Reshaping a nanobody loop on an Fe-S cluster protein

The surface in question is a shallow mix of strand, helix and loop. Polar side chains line one edge, a small glycine-containing loop lies in the middle, and a loop with an acid, a tryptophan and a proline closes the far side. It belongs to an Fe-S cluster protein from unclassified Novosphingobium, and the binder covering it is a nanobody. The structures and the binding outcomes below were all computed, not measured, and any of them may be mistaken.

Target sequence: MLAAAMELTKYPWNEAYGLKGTARSRSCGSAIEICLSLDVDGNVSAIGLKPHACAVGQAAASIFAQGVVGLNRDQLRNARQSLATWLADGGFTPDWPGMALLEPAQKYPARHSAILLAWDAALDALSK

Starting nanobody sequence: QVQLQESGGGLVQPGGSLRLSCAASGFTVSTYNMGWFRQAPGKEREFVAASADGGGKTNYADSVKGRFTISTDNAKNTVYLQMNSLNSGDTAVYYCAAILGSNVVRTSQIWYNYWGQGTQVTVSS

The two are predicted to dock like this:
């Protein structure tokens, strides 16, 4: 989990990415800001992050950033729903690159909102 | 505009070989995840092979490992699927697919946003 959090330095904030979103977890006080750019087909082409989160939230944000390029809004919405379902019910781990690193955290409900922050912030950015 | 055109399908005897080609335009294959999927009559489309990182990372469905090889020719902007030791279970329409890439190989069709029209492979005695 520490190694995943360290990958966040690969996704620095960039004001040129014109779509901005935020999300906050009330249960642990973690928050994240995201900026995105889209290509002409509406697919995510770049991402920048400002996480203010615990180690689990930082790791999840890194995993999010590594897997989001190329995806459109519907793919992202469906992925967020699959992740929320897995956190609630367990079972089949979502098909997202690197998700296996988050499997231990599924057992700790207090961490679930921190895990979802990046997906929620990105969907907030795309809601405009 | 992204376009993918498959070619190289056809009728082949069991144990034979074919090489499929996917010519890409509108993007550079080395910056995309490239995948091959297939759909047999009456079945869902299934993963066959994929590459990422300009061809440096690959993954294969268990049913084709050791028999099929995905490769890229960056100068021709083309992805290939070499299919050896074909059997009747390989009969299907084969589709090339692409998504703007990371270093991670994607094996699920739900992530691929660009698709070719497909090329038929028929393995019959």
């Amino acid at each position: 989990m520490l190694a995943a959090a360290m990958e966040l330095t690969k996704y620095p904030w960039n004001e040129a990415y014109g779509l901005k979103g935020t999300a906050r977890s009330r249960s642990c006080g973690s928050a994240i800001e995201i900026c995105l750019s889209l290509d002409v087909d509406g697919n995510v082409s770049a991402i920048g992050l400002k996480p203010h989160a615990c180690a689990v939230g930082q790791a999840a944000a890194s995993i999010f950033a590594q897997g989001v390029v190329g995806l459109n809004r519907d793919q992202l919405r469906n992925a967020r729903q699959s992740l929320a379902t897995w956190l609630a019910d367990g079972g089949f781990t979502p098909d997202w690159p690197g998700m296996a690193l988050l499997e231990p955290a599924q057992k700790y409900p207090a961490r679930h909102s921190a895990i979802l922050l990046a997906w929620d912030a990105a969907l907030d950015a795309l809601s405009k | 505009q992204v376009q993918l055109q498959e070619s190289g399908g056809g009728l082949v005897q069991p144990g034979g070989s074919l090489r499929l080609s996917c010519a890409a335009s509108g993007f550079t294959v080395s910056t995309y995840n490239m995948g091959w999927f297939r759909q047999a009559p009456g079945k869902e489309r299934e993963f066959v092979a994929a590459s990422a990182d300009g061809g440096g990372k690959t993954n294969y469905a268990d049913s084709v490992k050791g028999r099929f090889t995905i490769s890229t020719d960056n100068a021709k902007n083309t992805v290939y699927l070499q299919m050896n030791s074909l059997n009747s279970g390989d009969t299907a329409v084969y589709y090339c697919a692409a998504i703007l890439g990371s270093n991670v190989v994607r094996t699920s069709q739900i992530w691929y946003n660009y698709w070719g029209q497909g090329t038929q492979v028929t393995v019959s005695s």

Residues are numbered sequentially along each chain as shown, not by an antibody scheme. On the target, Asp39, Asn43 and Ser45 sit in strands, Gln66, Gln75 and Ala79 in helices, and Asp41, Val69, Gly70, Leu71, Asp95, Trp96 and Pro97 in loops. The binder reaches them with its third hypervariable loop, CDR3, home to every binder residue discussed here. Each round tested one or two swaps on the baseline, the best design so far.

Round 1. The swaps were proline in place of Leu100 and glycine in place of Ser108. Leu100 packed against the target's Ser45 and Val69, while Ser108 hydrogen-bonded to its Asp95. When it came to this pair, binding to the target was predicted to get worse, so the baseline stayed. Pro100 now leaned on Gly70 instead, and Gly108 was merely near Asp95. Glycine has no side chain to hydrogen-bond with, which may have contributed, but the two swaps can't be separated.

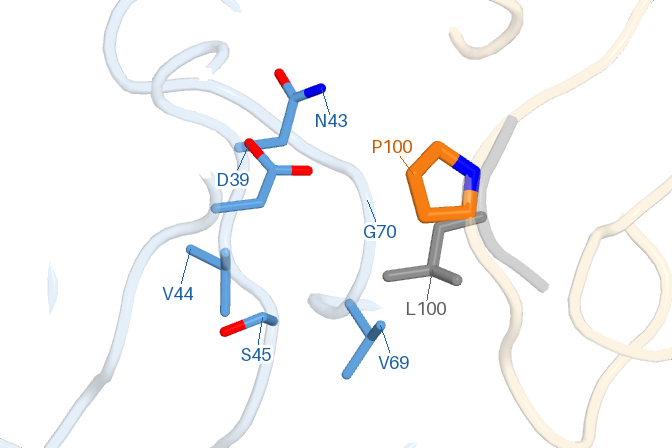
Proline in place of Leu100, near the target's Ser45, Val69 and Gly70, with the old side chain in gray, the new one in orange and the target's residues in blue. Each close-up shows one of several predicted models, with close polar atoms joined by dashes; the text goes by what most predictions agree on, which may be fewer bonds.

Round 2. The swap was phenylalanine in place of Asn113, whose side chain hydrogen-bonded to the target's Asn43 and Gln75 and to the backbone of Gly70. Model output for this swap was strongly impaired binding to the target, and the baseline was kept. The new ring had no reliable predicted position. A likely reason is that phenylalanine cannot form the hydrogen bonds asparagine made.

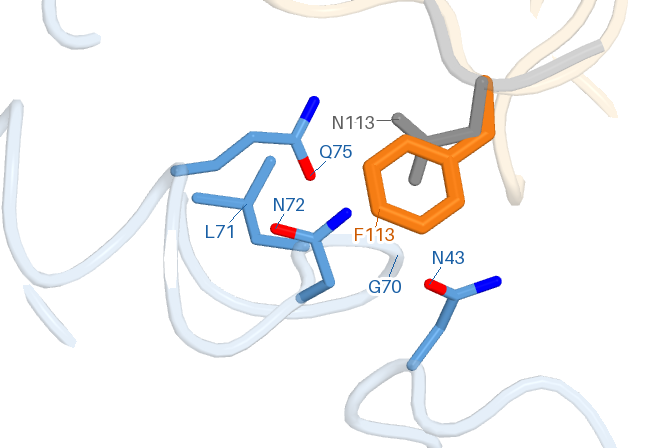
Phenylalanine in place of Asn113, laid onto the earlier design's pose, near the target's Asn43, Gly70 and Gln75.

Round 3. The swaps were isoleucine in place of Val104, which packed on the target's Pro97, and alanine in place of Arg106, whose side chain hydrogen-bonded to the backbone of Gly67. The bottom line on the pair was much poorer predicted binding, leaving the baseline unchanged. Neither new residue could be placed with confidence. Alanine's small, nonpolar side chain cannot replace arginine's hydrogen bond, a plausible part of the loss, though the share of each swap is unknown.

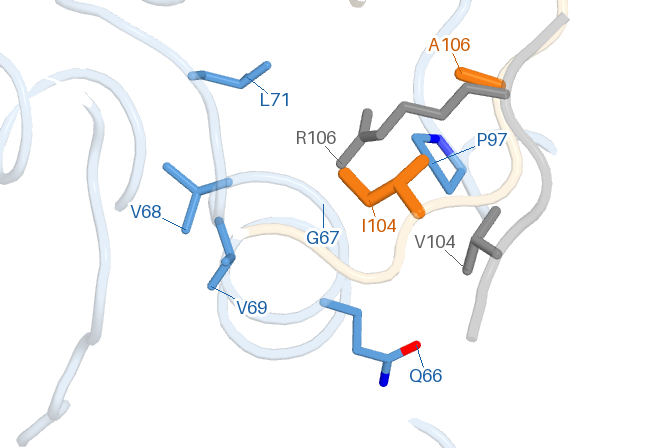
Isoleucine in place of Val104 and alanine in place of Arg106, laid onto the earlier design's pose, near the target's Gly67 and Pro97.

Round 4. The swap was leucine in place of Tyr112, which came only loosely near the target's Gln75. After it, the binder was predicted to bind far more loosely, and the baseline held. The model gave no trustworthy placement for Leu112. So slight a contact doesn't explain so large a drop, and the cause stays open.

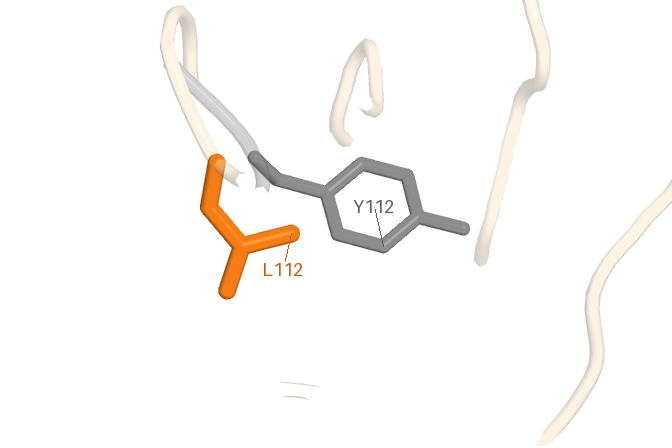
Leucine in place of Tyr112, laid onto the earlier design's pose, with no target residue close enough to be drawn.

Round 5. The swaps were arginine in place of Tyr112, with its loose approach to Gln75, and glycine in place of Tyr114, which hydrogen-bonded to the target's Asp41 and Asn43 and packed on Asp41. With both made, binding to the target was predicted to get much worse, so neither was adopted. The positions of both new residues were uncertain. Glycine offers neither ring nor hydroxyl, which may account for some of the damage, but the pair hides how much.

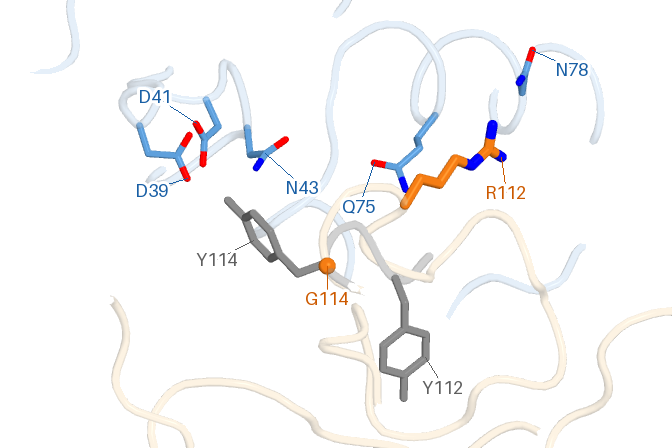
Arginine in place of Tyr112 and glycine in place of Tyr114, laid onto the earlier design's pose, near the target's Asp41, Asn43 and Gln75.

Round 6. The swap was arginine in place of Ile110, whose backbone, not its side chain, hydrogen-bonded to the target's Gln75. The model's output was impaired binding to the target, and the baseline stayed put. Arg110 had no dependable predicted position. Perhaps a long, charged side chain fits poorly where a nonpolar one had been.

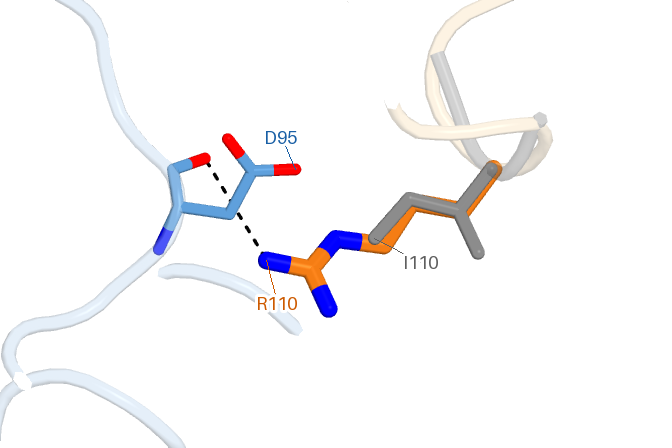
Arginine in place of Ile110, near the target's Asp95.

Round 7. The swaps were glycine in place of Ile99, which packed on the target's Gly70, and lysine in place of Tyr114, with its hydrogen bonds to Asp41 and Asn43 and its packing on Asp41. The bottom line was much poorer predicted binding, and the baseline carried on. Neither replacement was placed reliably. Lysine's positive charge might seem suited to Asp41, but it lacks tyrosine's ring; glycine also removes the bulk at 99, so the blame can't be divided.

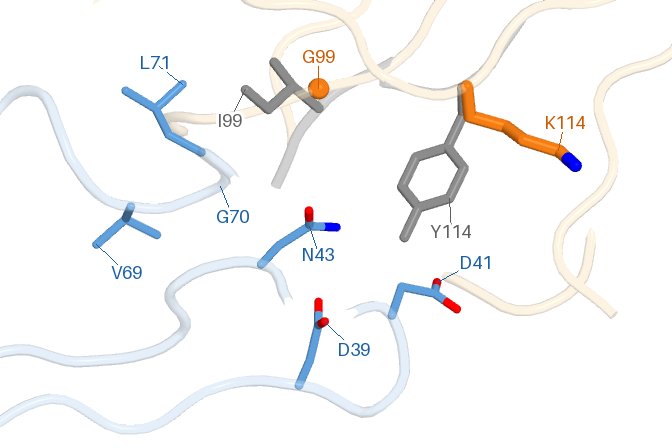
Glycine in place of Ile99 and lysine in place of Tyr114, laid onto the earlier design's pose, near the target's Asp41, Asn43 and Gly70.

Round 8. The swap was threonine in place of Trp111. The tryptophan packed on the target's Leu71, Ala79, Asp95 and Trp96; its side chain hydrogen-bonded to Asp95, both side chain and backbone, and its own backbone to Gln75. After the swap, the binder was predicted to bind much more loosely, so tryptophan remained in the baseline. The model was unsure where Thr111 would sit. Threonine is probably too small to cover the same surface.

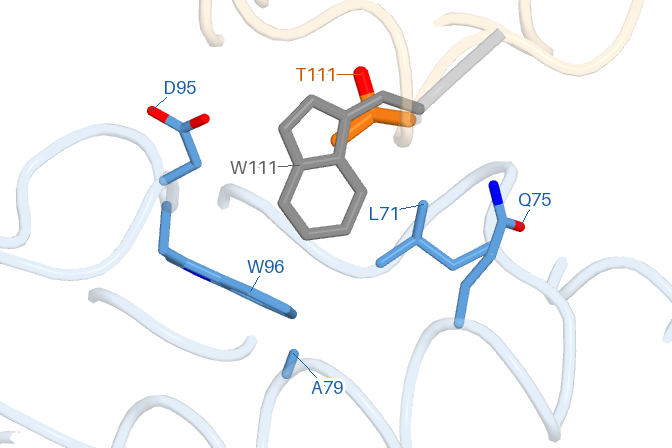
Threonine in place of Trp111, near the target's Leu71, Gln75, Ala79, Asp95 and Trp96.

Round 9. The swaps were methionine in place of Ile99, which packed on the target's Gly70, and phenylalanine in place of Val104, which packed on Pro97. With the two together, binding to the target was predicted to get better, and this design became the new baseline. Met99 still packed on Gly70, while Phe104 covered both Gln66 and Pro97. Two hydrogen bonds disappeared: Ser108 to Asp95, and Trp111 to the backbone of Asp95. The broader contact of a larger aromatic side chain may have outweighed them, but no round split the pair.

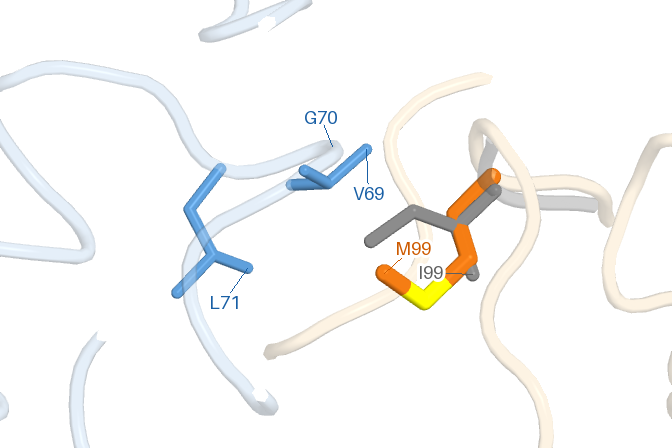
Methionine in place of Ile99, near the target's Val69, Gly70 and Leu71.

Round 10. The swap was serine in place of Met99, which packed on the target's Gly70. Model output was impaired binding to the target, so methionine stayed in the baseline. Ser99 was only just within reach of Gly70, although Trp111 regained its hydrogen bond to the backbone of Asp95. Serine is small and polar, so it probably gave up useful nonpolar contact.

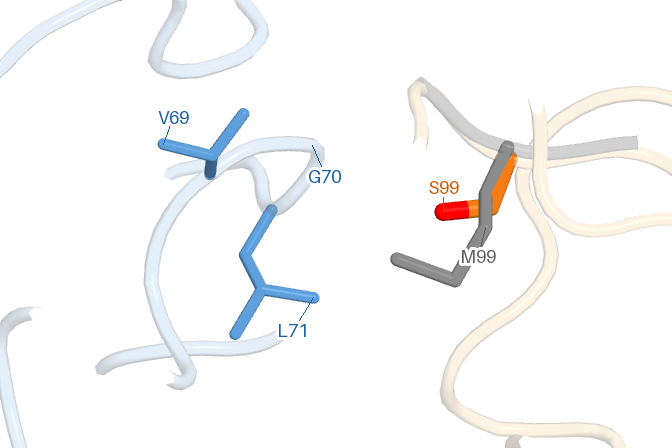
Serine in place of Met99, near the target's Val69, Gly70 and Leu71.

Round 11. The swap was tyrosine in place of Phe104, which packed on the target's Gln66 and Pro97. The bottom line was predicted binding about the same, and the baseline kept its phenylalanine. Tyr104 still packed on Pro97 but no longer on Gln66. The retained aromatic ring likely explains why so little changed; the added hydroxyl made no recorded hydrogen bond.

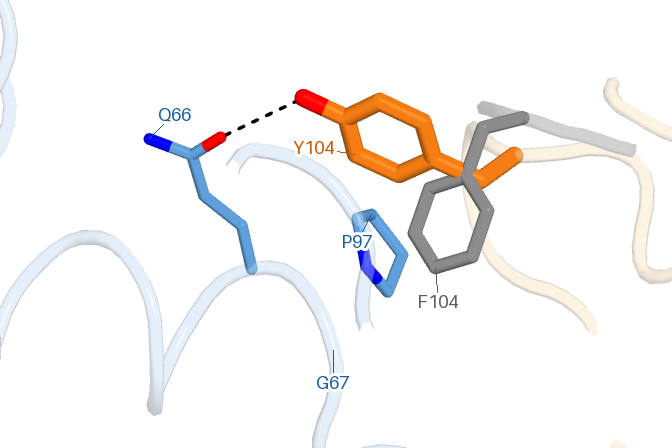
Tyrosine in place of Phe104, near the target's Gln66, Gly67 and Pro97.

Round 12. The swap was arginine in place of Tyr114, which hydrogen-bonded to the target's Asp41 and Asn43 and packed on Asp41. After it, the binder was predicted to bind far more loosely, and the baseline was retained. Arg114 had no clear predicted placement. Positive charge near Asp41 evidently did not make up, in the model, for the loss of tyrosine's ring and hydroxyl.

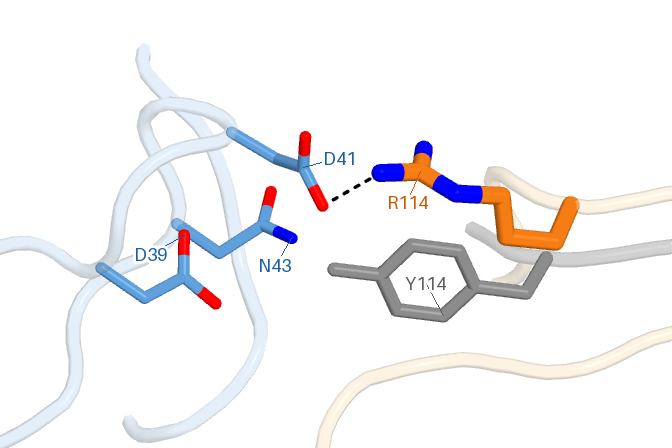
Arginine in place of Tyr114, near the target's Asp39, Asp41 and Asn43.

Round 13. The swaps were arginine in place of Trp111 and leucine in place of Asn113. In this baseline Trp111 packed on the target's Leu71, Asp95 and Trp96 and hydrogen-bonded to Asp95; Asn113 hydrogen-bonded to Asn43, Gln75 and the backbone of Gly70. For this pair, binding to the target was predicted to get much worse, so the baseline was untouched. Both new side chains were poorly resolved in the model. Arginine lacks the broad aromatic surface and leucine cannot hydrogen-bond, so either could have contributed.

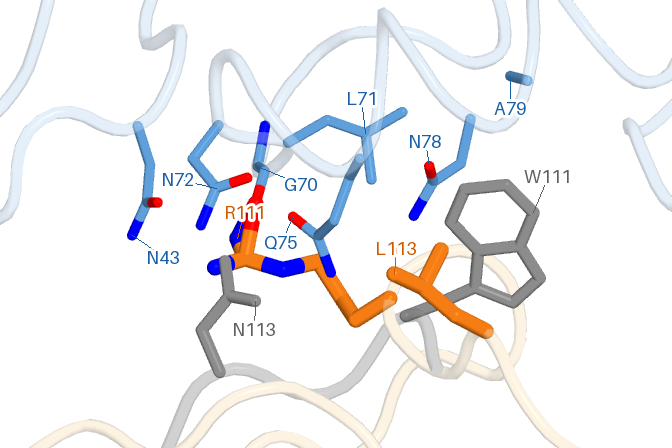
Arginine in place of Trp111 and leucine in place of Asn113, near the target's Asn43, Gly70, Leu71 and Gln75.

Round 14. The swap was proline in place of Arg106, which hydrogen-bonded to the backbone of the target's Gly67 and now also packed on Pro97. Model output was severely impaired binding to the target, and arginine stayed in the baseline. Pro106 could not be positioned confidently. Its nonpolar side chain cannot supply arginine's hydrogen bond, a likely cause.

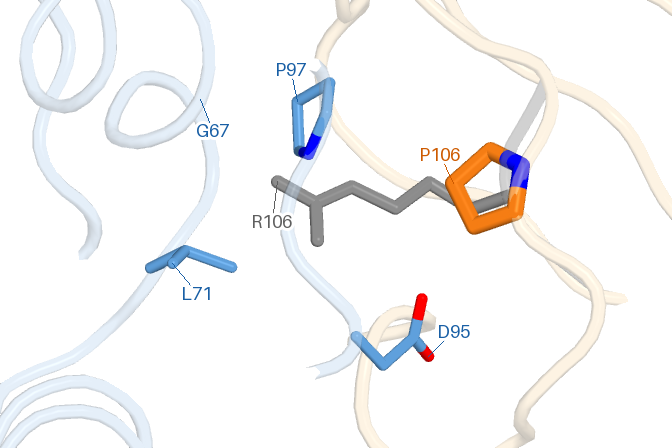
Proline in place of Arg106, laid onto the earlier design's pose, near the target's Gly67, Asp95 and Pro97.

Round 15. The swaps were aspartate in place of Arg106, with its contacts to Gly67 and Pro97, and proline in place of Ile110, whose backbone hydrogen-bonded to the target's Gln75. The bottom line was much poorer predicted binding, and the baseline was not altered. Neither residue had a firm predicted position. Aspartate is shorter than arginine and reverses its charge, which may have hurt, but the effect of Pro110 cannot be told apart.

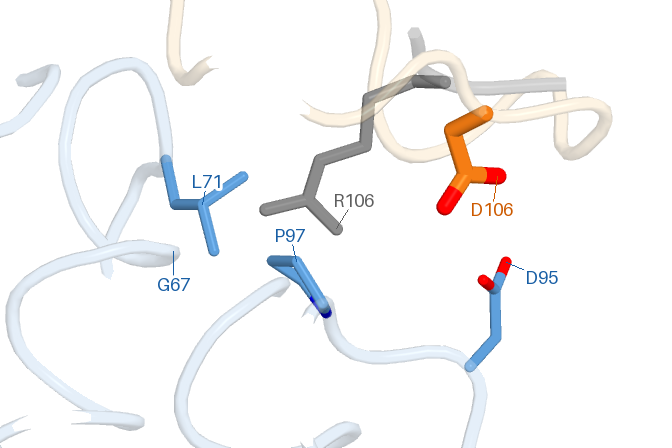
Aspartate in place of Arg106, laid onto the earlier design's pose, near the target's Gly67, Asp95 and Pro97.

Round 16. The swap was valine in place of Met99, which packed on the target's Gly70. After it, the binder was predicted to bind tighter, and valine entered the new baseline. Val99 packed on the same Gly70, so the contacts alone don't explain the gain. Valine's more compact nonpolar side chain may simply fit better there.

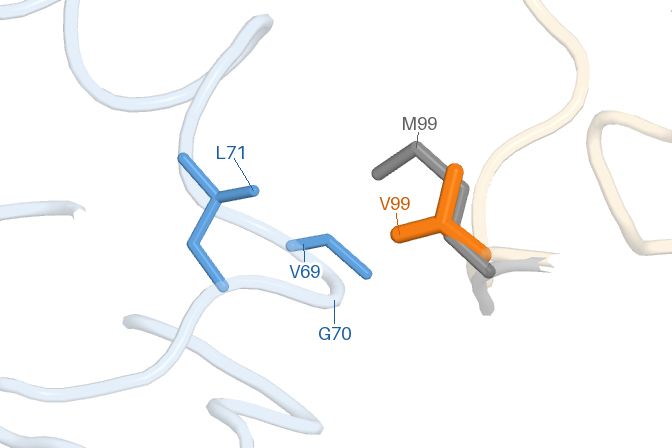
Valine in place of Met99, near the target's Val69, Gly70 and Leu71.

Round 17. The swap was tryptophan in place of Tyr114, which hydrogen-bonded to the target's Asp41 and Asn43 and packed on Asp41. With it, binding to the target was predicted to get much worse, and the baseline stood. Trp114 still packed on Asp41 but made neither hydrogen bond. Phe104 gained packing on Gln66, and Trp111 a hydrogen bond to the backbone of Asp95, without rescuing the prediction. An aromatic ring alone was apparently not enough.

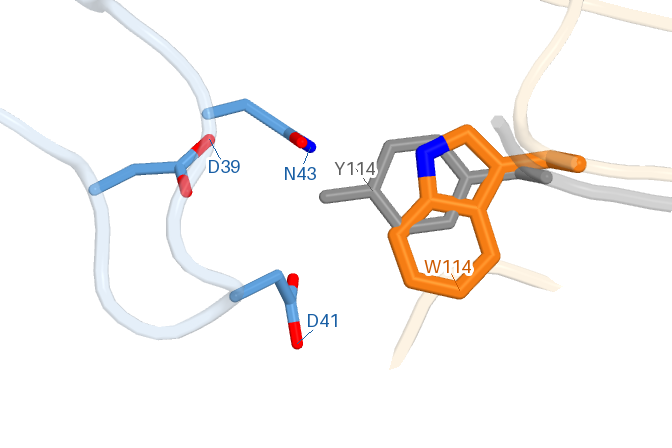
Tryptophan in place of Tyr114, near the target's Asp39, Asp41 and Asn43.

The best design overall was the one from round 16, with valine at 99 and phenylalanine at 104. It was predicted to bind far better than the start, with moderate confidence in its modelled interface.

Final nanobody sequence: QVQLQESGGGLVQPGGSLRLSCAASGFTVSTYNMGWFRQAPGKEREFVAASADGGGKTNYADSVKGRFTISTDNAKNTVYLQMNSLNSGDTAVYYCAAVLGSNFVRTSQIWYNYWGQGTQVTVSS

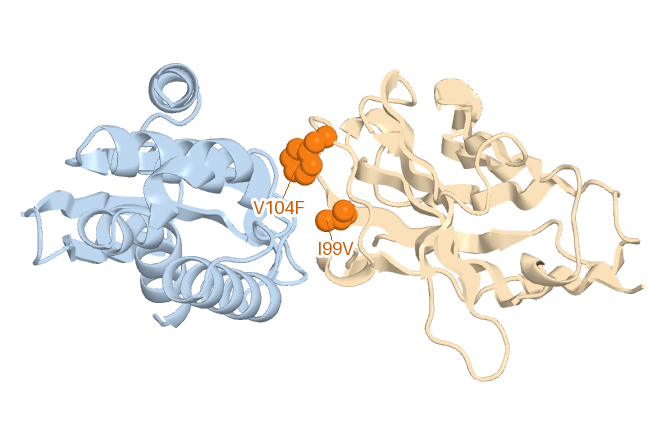
The whole final complex, with the target in pale blue, the binder in pale orange and the side chains that differ from the start as orange spheres.

What this target wants, as far as the predictions go, is a CDR3 that pairs nonpolar contact with well-placed hydrogen bonds. They favor a compact nonpolar residue at 99 against Gly70: valine came out ahead of methionine, and methionine ahead of serine, though valine and the original isoleucine were never compared directly. At 104 they favor an aromatic side chain against Pro97, with phenylalanine and tyrosine about equal; its advantage over valine was seen only alongside a change at 99.

Trp111 appears to need its large aromatic surface against Leu71, Asp95 and Trp96. Asn113 is best kept polar for Asn43, Gln75 and Gly70, and Tyr114 best kept as tyrosine, since glycine, lysine, arginine and tryptophan all did far worse there, the first two in pairs. Arg106 seems important for reaching Gly67; proline alone was very costly. Ile110 is better not exchanged for arginine, and Tyr112 is worth keeping although its contacts don't show why.

Leu100 and Ser108 are less certain, having been changed only together, and the later gain came despite losing Ser108's hydrogen bond. The predictions advise against trading hydrogen-bonding side chains for nonpolar ones at 113, or counting on positive charge alone to satisfy Asp41.